# Reading an antibody interface with a Lysobacter DUF1877 protein

The antibody Fv covered a mostly helical surface of its target, a DUF1877 family protein from Lysobacter. The heavy chain lay across a stretch of aromatic, small and charged side chains, while the light chain reached a neighbouring helix and the loop after it.

Target sequence, possibly a single domain: MDIAGNDAFADFDWSPRVLYWSLYAMNEADLAAVVEQAFGGAELLNADYPDGTPPHRVYSEIAMHQRDTVKKIATELSRLPIASMTKTRAWVRAAHPDRELPDDFPAYIRRHASALVKFYAAASESDQVVITWWD

Starting Fv: VH: EVQLVQSGAEVKKPGESLKISCKGSGYSFTYFHIGWVRQMPGKGLEWMGIINSRNSKTRYSPSFQGQVTISADKSISTAYLQWSSLKASDTAMYYCARAMSFFGEFFFDIWGQGTMVTVSS VL: DIQMTQSPSTLSASVGDRVTITCRASQSIGNDLAWYQQRPGKAPKLLIYKASLLQSGVPSRFSGSGSGTEFTLTISSLQPDDFATYYCQHTYGRTRSTTFGQGTKVEIK

Co-folded model of the target and the binder:
């Protein structure tokens, strides 16, 4: 899962699912939704997708967030309870039993949550759009 | 206080149009999706479709594609389900439900109280 | 289309009984499965998501298990409020759709 804005590009690997379920496990449904939005732009740029039926995607959705939405997302992301999220390993594992979690789960959460917060904060401060897509 | 409140029961005749509503409150409406679910009298649950309340993009169950229209007005936190020409077979309870959709995954964590639609001559 | 088949369709039980309901998917869905309870005359209520995760506010006597094609919902000790119809739902995002099982009605014996 990738996002880009300004001259910046960030690869979040598999972490969007980890961050999402960590927040949902903490009963933070609104913040989980913000993380989902951060990785799924509001406006499709390639609206004529071929059928992307799992597991065989033809191509990824490319989408955009307008400047006002970027600012709203940045504000909400600044409220991420990162310290508490580091304590959700068992729940996230149960949500994704087919995927190995990193050995240092707290560090993984801190790294990716902080990177997401910083990316959107920078885009917001620079009054930019954000482009999102999946590989 | 998270709630979905649906419009009241409807009694209609075949051929009439109808638009029922689902208003969200107590949460950030544009952060979630709204799904619609039909339950015919004495029957199970049938997913009809889902709308992204932020961008109004819709996805319909194959069984309902072209049969109904799902829409939303985010300025008043409201989703709609609409028929252009009702049939007697549209008699059912219709639920709206809040969903998170991430990578196409969605489940319904908050449900409206339902709107009974009765279509009879 | 992924078909979801529940068994049994109807189950008679007494307060205090251990109840097990099965849901079978027509193809593998990993753990992308949710369970719902619908009491008579009421809207459905989410119980379990991701096959085994308990929704906030749901009593711990409810549990879910399974992966792939076969899933179970267990009520460890049936209570009066648990006489209801239960539905499974696949949430497998790769299909971009969802379907419910046909339901399992739990009745007073």
């Amino acid at each position: 899962m990738d996002i880009a804005g300004n001259d910046a590009f960030a690869d979040f690997d598999w972490s969007p699912r980890v961050l999402y379920w960590s927040l949902y496990a903490m009963n933070e449904a609104d913040l989980a939704a913000v993380v989902e939005q951060a990785f799924g732009g509001a406006e499709l740029l390639n609206a004529d997708y071929p059928d992307g039926t799992p597991p065989h995607r033809v191509y990824s959705e490319i989408a955009m967030h307008q400047r006002d939405t970027v600012k709203k997302i940045a504000t909400e992301l600044s409220r991420l309870p990162i310290a508490s999220m580091t304590k959700t390993r068992a729940w996230v594992r149960a949500a994704h039993p087919d995927r190995e979690l990193p050995d240092d789960f707290p560090a993984y959460i801190r790294r990716h949550a902080s990177a997401l917060v910083k990316f959107y904060a920078a885009a917001s401060e620079s009054d930019q759009v954000v482009i999102t897509w999946w590989d | 206080e998270v709630q979905l409140v649906q419009s009241g029961a409807e009694v209609k005749k075949p051929g009439e149009s109808l638009k029922i509503s689902c208003k969200g409150s107590g949460y950030s409406f544009t952060y979630f999706h709204i799904g619609w679910v039909r339950q015919m009298p004495g029957k199970g649950l049938e997913w009809m479709g889902i709308i992204n309340s932020r961008n109004s993009k819709t996805r319909y169950s194959p069984s309902f594609q072209g049969q109904v229209t799902i829409s939303a007005d985010k300025s008043i936190s409201t989703a709609y389900l609409q028929w252009s020409s009702l049939k007697a077979s549209d008699t059912a309870m219709y639920y709206c439900a809040r969903a998170m959709s991430f990578f196409g995954e969605f489940f319904f964590d908050i449900w409206g109280q339902g709107t009974m639609v009765t279509v009879s001559s | 289309d992924i078909q979801m088949t529940q068994s049994p369709s109807t189950l008679s039980a007494s307060v205090g009984d251990r109840v097990t309901i099965t849901c079978r998917a027509s193809q593998s869905i990993g753990n992308d499965l949710a369970w719902y309870q619908q009491r008579p005359g009421k809207a459905p209520k989410l119980l379990i998501y991701k096959a085994s995760l308990l929704q906030s506010g749901v009593p711990s006597r409810f549990s879910g298990s399974g992966s792939g094609t076969e899933f179970t919902l267990t009520i460890s000790s049936l209570q009066p409020d648990d006489f209801a119809t239960y539905y499974c739902q696949h949430t497998y995002g790769r299909t971009r759709s969802t379907t419910f099982g046909q339901g399992t009605k739990v009745e007073i014996k």

All structures and effects described here were predicted by a model and remain unverified by experiment. Binder residues carry H: or L: for the heavy or light chain, and target residues have no prefix. Numbering runs sequentially along each chain, without an antibody scheme. Each swap was made on the template, the best design up to that point.

## Trial 1: L:p.Leu53Phe

L:Leu53, in CDR-L2, rested against Trp91, Ala94 and Ala95. The phenylalanine variant was predicted to be strongly detrimental. The model could not place it on the target with confidence, leaving no new contacts to inspect. A rigid ring may have been too bulky for the space that leucine filled.

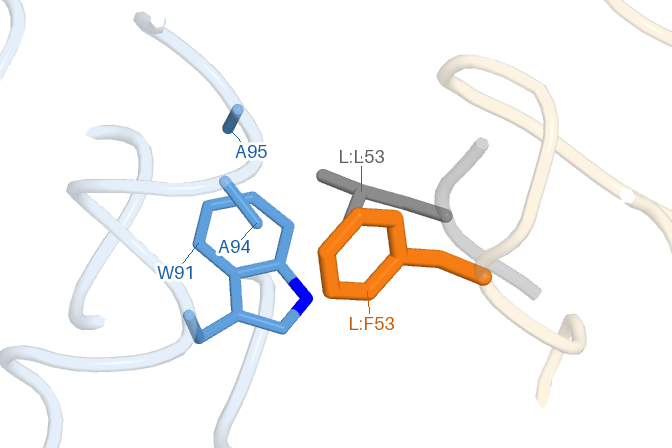
Close-up of L:p.Leu53Phe, with the old side chain gray, the new one orange, and target residues Trp91, Ala94 and Ala95 blue. Here and below, any dashes link polar atoms that lie close in one sampled model; the text goes by what most predictions agree on, which may be fewer bonds.

## Trial 2: L:p.Lys50Trp

In the same loop, L:Lys50 touched Trp21 and Ala95 and hydrogen-bonded to the Ala95 backbone. Carrying tryptophan, the binder was expected to bind far worse than the template. No reliable bound arrangement emerged. Perhaps the broad indole fitted poorly where a slender, flexible chain had been.

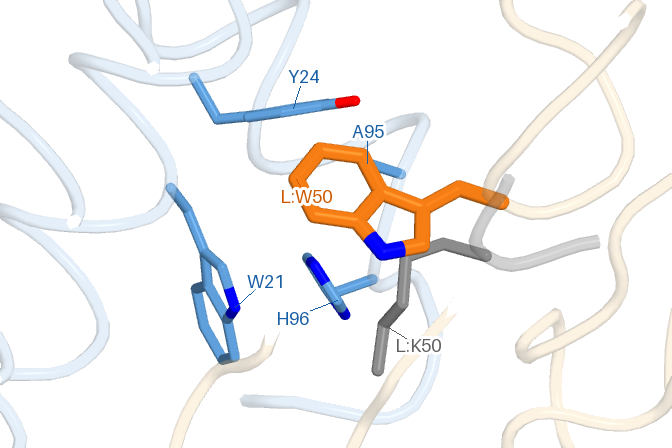
L:p.Lys50Trp beside Trp21, Tyr24, Ala95 and His96.

## Trial 3: L:p.Tyr49Arg

The framework residue L:Tyr49 lay against Trp21, Tyr24 and Trp91. With arginine there, predicted binding went down sharply, and the starting design remained the template. The complex was too uncertain to read, but burying a charge among these aromatic rings was plausibly costly.

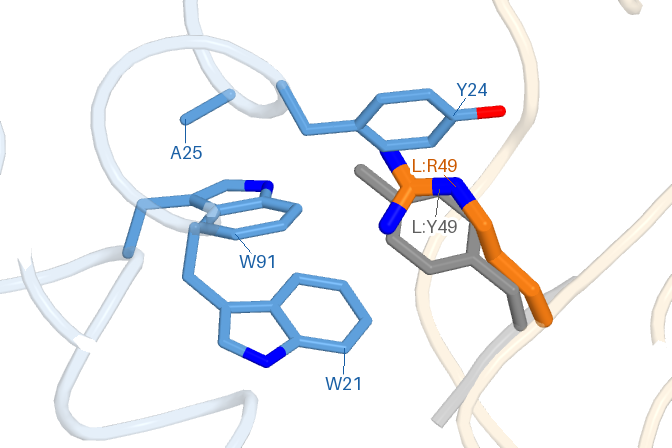
L:p.Tyr49Arg with Trp21, Tyr24, Ala25 and Trp91.

## Trial 4: H:p.Phe102Trp

H:Phe102, in CDR-H3, contacted Pro16, Arg17, Tyr20 and Glu36. The computed verdict on tryptophan was beneficial, and this variant became the template.

The larger ring kept those partners and reached Met1. Elsewhere, hydrogen bonds formed from H:Tyr31 to Glu76 and from the H:Ser101 backbone to Tyr20, while H:Phe103 left Arg17. The gain may have owed as much to this resettling as to the indole itself.

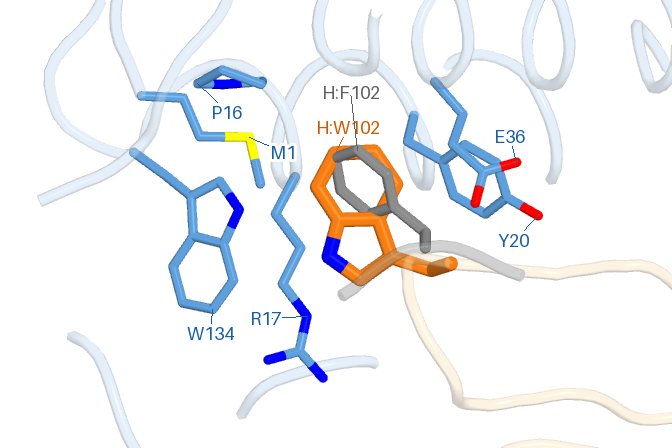
H:p.Phe102Trp among Met1, Pro16, Arg17, Tyr20, Glu36 and Trp134.

## Trial 5: H:p.Phe32His

In CDR-H1, H:Phe32 leaned on Ala29, Asp30 and Ala33. With histidine, the binder was predicted to bind far better than the template, and the swap was carried forward.

H:His32 stayed against Ala29, gave up Ala33 and hydrogen-bonded to Asp30. H:Ser101 also gained a bond to Glu36, although H:Arg54 lost hold of Gln37. Histidine probably suited the site because it offered the carboxylate a polar partner while retaining a flat ring for packing.

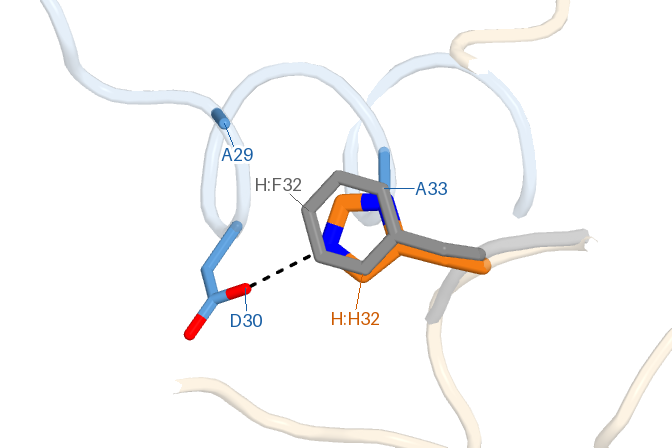
H:p.Phe32His beside Ala29, Asp30 and Ala33.

## Trial 6: L:p.Gly93Phe

L:Gly93, in CDR-L3, had no lasting contact with the target. Modelled binding fell steeply with phenylalanine, so the template stood.

The new ring found no stable partner either. Among several heavy-chain shifts, H:Ser28 lost its hydrogen bonds to Asp30. Local contacts did not explain the drop, though glycine may have permitted a loop shape that phenylalanine could not adopt.

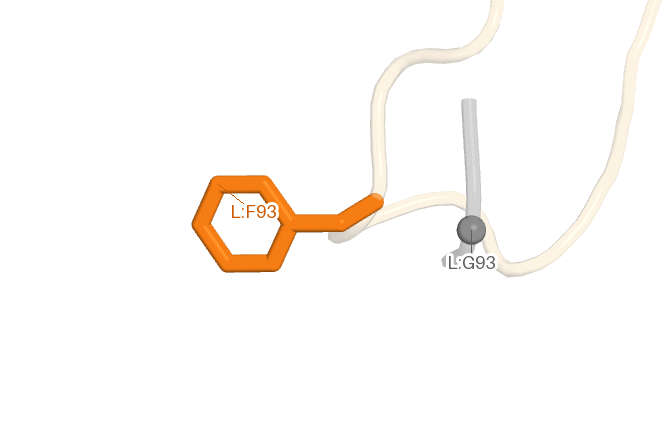
L:p.Gly93Phe, with no target residue near enough to draw.

## Trial 7: H:p.His32Asn

H:His32 combined packing against Ala29 with a hydrogen bond to Asp30. The model judged the asparagine variant detrimental, and histidine stayed.

Asparagine preserved the bond but lost Ala29. Taken together, the three residues tried here suggested that both features mattered: phenylalanine supplied packing, asparagine a hydrogen bond, and only histidine both.

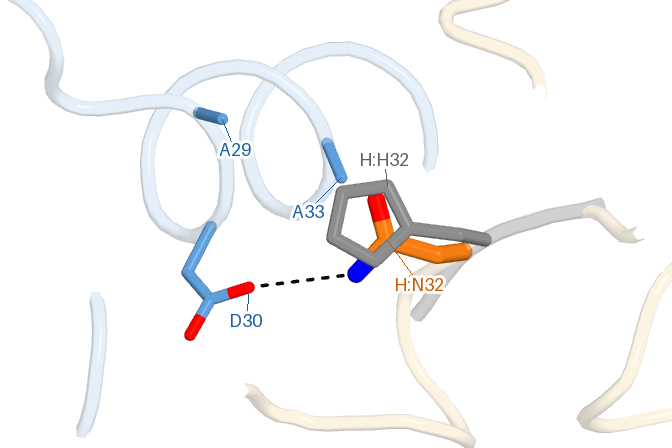
H:p.His32Asn with Ala29, Asp30 and Ala33.

## Trial 8: L:p.Tyr92Asp

L:Tyr92, in CDR-L3, did not engage the target consistently. Carrying aspartate, the binder was expected to bind like the template, which was retained.

Aspartate made no persistent contact either, probably explaining the indifference. A salt bridge from L:Arg96 to Glu61 disappeared, and H:Arg54 gained a hydrogen bond to Gln37.

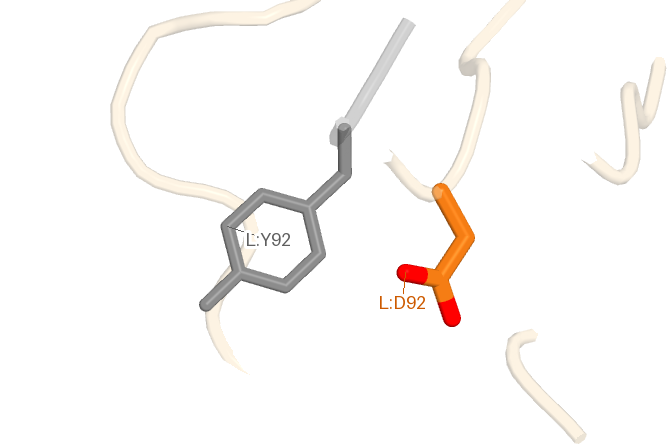
L:p.Tyr92Asp, with no target residue within drawing range.

## Trial 9: L:p.Tyr49Pro

In the current template, L:Tyr49 touched Trp21 and Tyr24. With proline, predicted binding went up, making this the new template.

Proline kept both contacts. H:Asp109 now pressed against Tyr24, L:Lys50 reached His96, and L:Asn31 traded its hydrogen bond to the Ala95 backbone for one to Asp98. The L:Arg96 salt bridge to Glu61 was lost. Unlike arginine, the compact, nonpolar ring probably suited the aromatic surface, and it may have let its neighbours settle closer than tyrosine had.

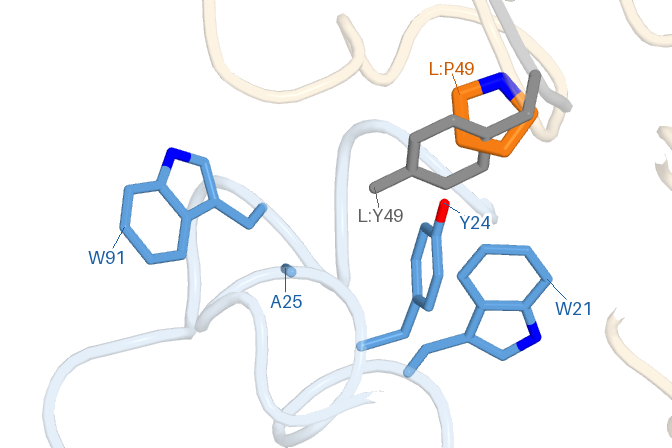
L:p.Tyr49Pro beside Trp21, Tyr24, Ala25 and Trp91.

## Trial 10: L:p.Lys50Trp

L:Lys50 now touched Trp21, Ala95 and His96 and sat near the similarly charged Arg17. On this template, the predicted verdict on tryptophan was again detrimental, and lysine stayed.

The indole contacted Tyr20, Trp21, Tyr24 and Ala95, and L:Asp32 formed a salt bridge with Arg17. However, H:Phe107 lost Trp21, H:Asp109 stopped packing against Tyr24, and L:Asn31 lost its bond to Asp98. The bulky ring apparently displaced interactions worth more than those it added.

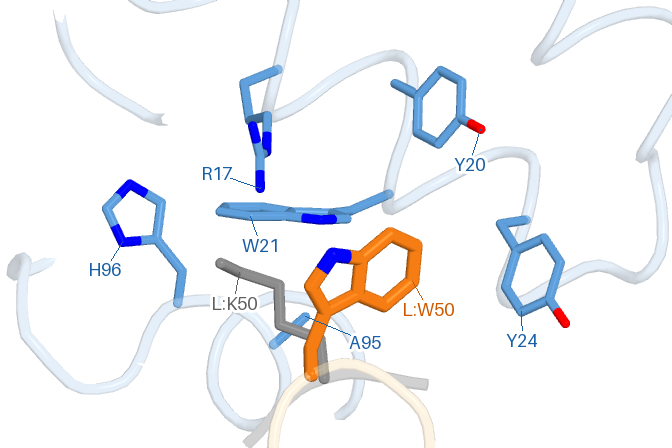
L:p.Lys50Trp among Arg17, Tyr20, Trp21, Tyr24, Ala95 and His96.

## Trial 11: H:p.Phe107Tyr

H:Phe107, in CDR-H3, nestled against Trp21 and Tyr24. Bearing tyrosine, the binder was predicted to bind far worse than the template, and the swap was dropped.

Tyrosine kept only Trp21, and H:Asp109 lost both its hydrogen bond and its packing with Tyr24. The added hydroxyl probably found no room in this snug cluster and disturbed the fit around Tyr24.

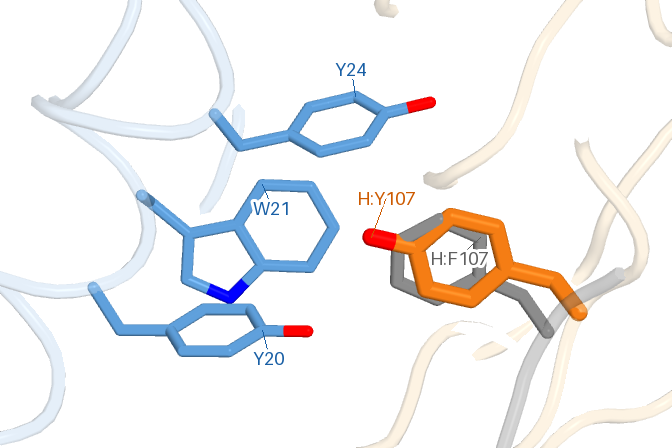
H:p.Phe107Tyr with Tyr20, Trp21 and Tyr24.

## Trial 12: L:p.Ala51Tyr

L:Ala51, in CDR-L2, touched Ala95 and Pro97. With tyrosine, computed binding stayed put, as did the template.

The ring contacted only Pro97, and the backbone hydrogen bond between L:Leu53 and Ala94 was lost. The extra bulk seemed to be tolerated without finding a new partner.

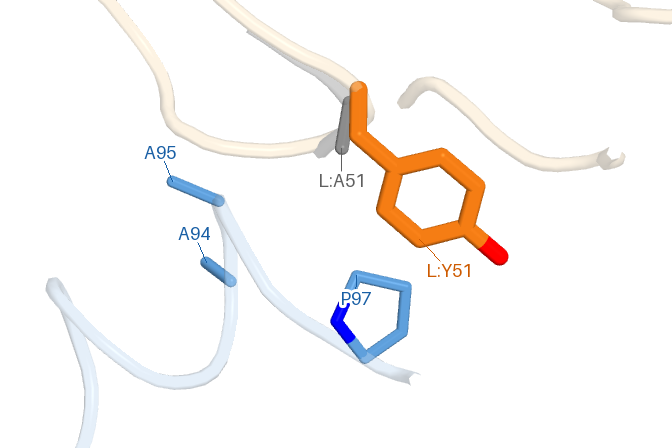
L:p.Ala51Tyr beside Ala94, Ala95 and Pro97.

## Trial 13: H:p.Trp102Phe

H:Trp102 by now lay against Pro16, Arg17, Tyr20, Val35 and Glu36. Restoring phenylalanine was predicted to be inconsequential, so tryptophan remained.

The smaller ring lost only Val35. Either aromatic residue apparently sufficed here, suggesting that the advantage in trial 4 depended on the rest of the sequence, which had since changed.

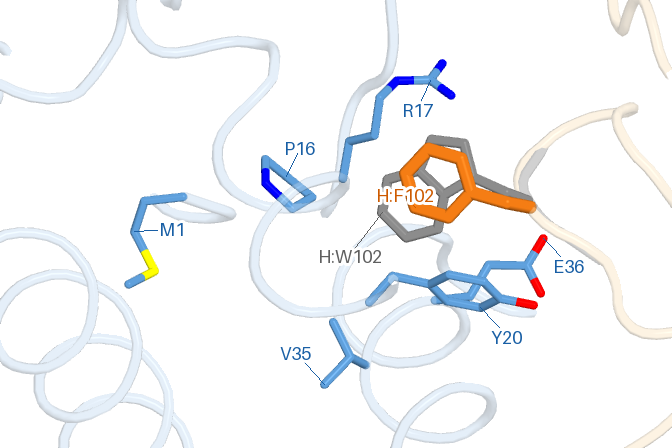
H:p.Trp102Phe among Met1, Pro16, Arg17, Tyr20, Val35 and Glu36.

## Trial 14: L:p.Asn31His

L:Asn31, in CDR-L1, rested on Pro97 and hydrogen-bonded to Asp98. Carrying histidine, the binder was expected to bind much like the template and did not replace it.

Histidine touched both residues without the bond, while the H:Trp102 backbone gained one to Glu36. These exchanges may have roughly cancelled.

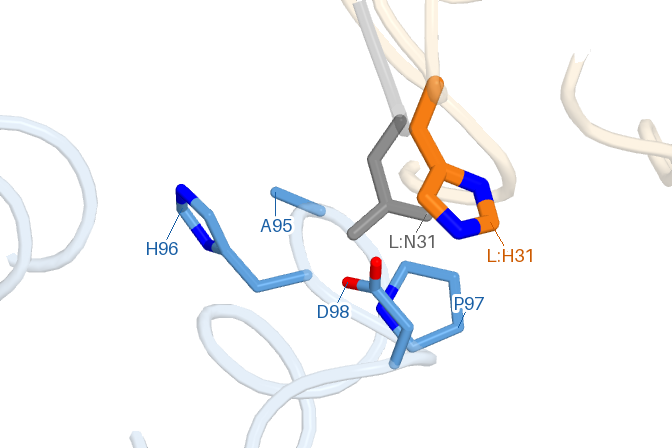
L:p.Asn31His with Ala95, His96, Pro97 and Asp98.

## Trial 15: L:p.Gln55Asp

L:Gln55, in CDR-L2, met Tyr24 through packing and a hydrogen bond. Modelled binding held about level with aspartate, and glutamine stayed.

Aspartate reproduced both interactions, probably because either side chain could accept a bond from the tyrosine hydroxyl. H:Asp109 lost its own bond to Tyr24, while H:Arg54 gained one to Gln37.

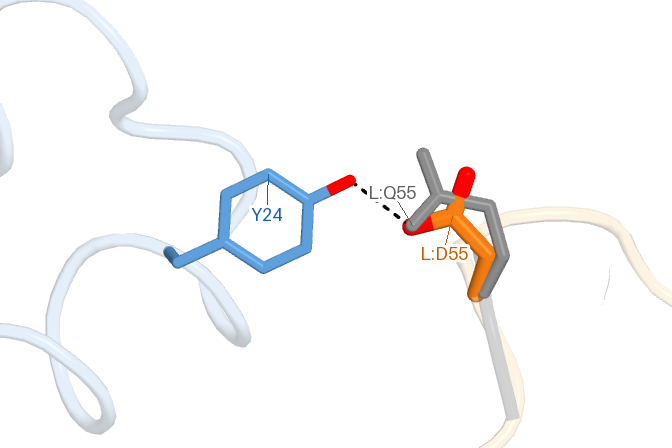
L:p.Gln55Asp beside Tyr24.

## Trial 16: L:p.Ser52Lys

L:Ser52, in CDR-L2, hydrogen-bonded to the Ala94 backbone through both its backbone and its side chain. The model rated the lysine swap inconsequential, and it was not kept.

Lysine retained the backbone bond and lay along Ala94 and Pro97, and the H:Trp102 backbone bonded to Glu36. These additions perhaps offset the missing hydroxyl bond.

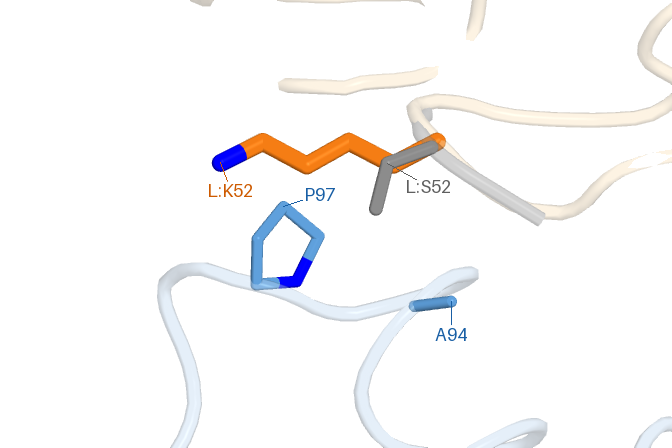
L:p.Ser52Lys with Ala94 and Pro97.

## Trial 17: L:p.Ser52Arg

The same serine, bonded to the Ala94 backbone, was swapped for arginine. This binder was predicted to bind like the template, which stayed unchanged.

Arginine also kept the backbone bond and touched Ala94 and Pro97. The position probably relied more on its main chain than on any particular side chain.

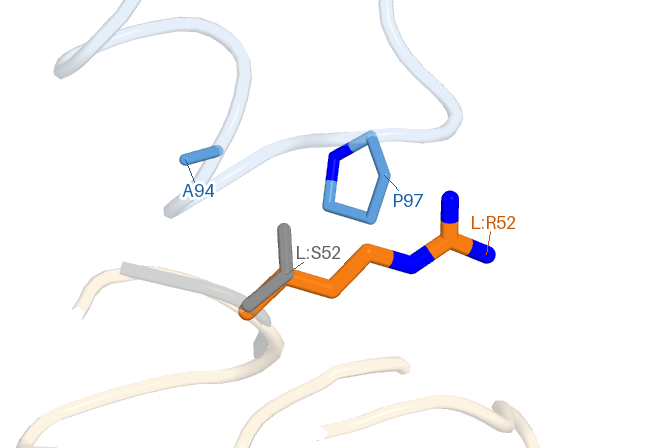
L:p.Ser52Arg with Ala94 and Pro97.

## The resulting design

The best design carried H:p.Phe32His + H:p.Phe102Trp + L:p.Tyr49Pro. It was predicted to bind far better than the starting Fv, with a confidently modelled interface.

Final Fv: VH: EVQLVQSGAEVKKPGESLKISCKGSGYSFTYHHIGWVRQMPGKGLEWMGIINSRNSKTRYSPSFQGQVTISADKSISTAYLQWSSLKASDTAMYYCARAMSWFGEFFFDIWGQGTMVTVSS VL: DIQMTQSPSTLSASVGDRVTITCRASQSIGNDLAWYQQRPGKAPKLLIPKASLLQSGVPSRFSGSGSGTEFTLTISSLQPDDFATYYCQHTYGRTRSTTFGQGTKVEIK

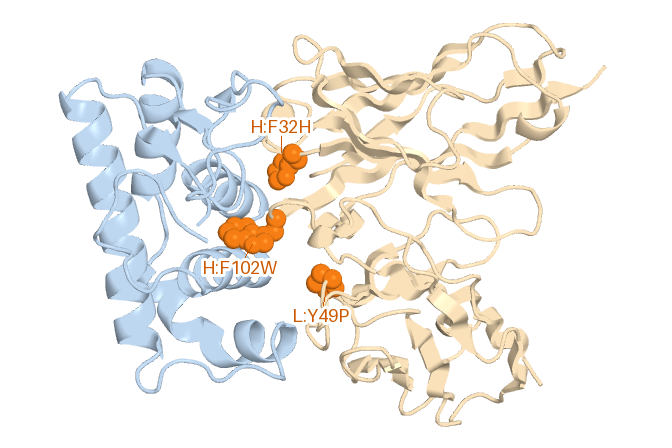
The whole final complex, with the target pale blue, the binder pale orange and the side chains that differ from the start as orange spheres.

## What this target wants from a binder

The predictions favored close, nonpolar packing around Trp21 and Tyr24, supplied by phenylalanine at H:107 and proline at L:49, with leucine at L:53 spanning Trp21 and the Trp91 helix. They also favored histidine at H:32, able both to touch Ala29 and to bond to Asp30. An aromatic ring at H:102 covered Pro16, Arg17 and Tyr20, and a hydrogen-bond acceptor at L:55 suited Tyr24. The swaps tried at L:31, L:51, L:52 and L:92 made little predicted difference.

The model disfavored bulky rings at L:50 and L:53, arginine at L:49, a hydroxyl on H:Phe107, and phenylalanine in place of L:Gly93. Overall, it preferred side chains that matched the local chemistry while preserving the fit around the target's aromatic cluster.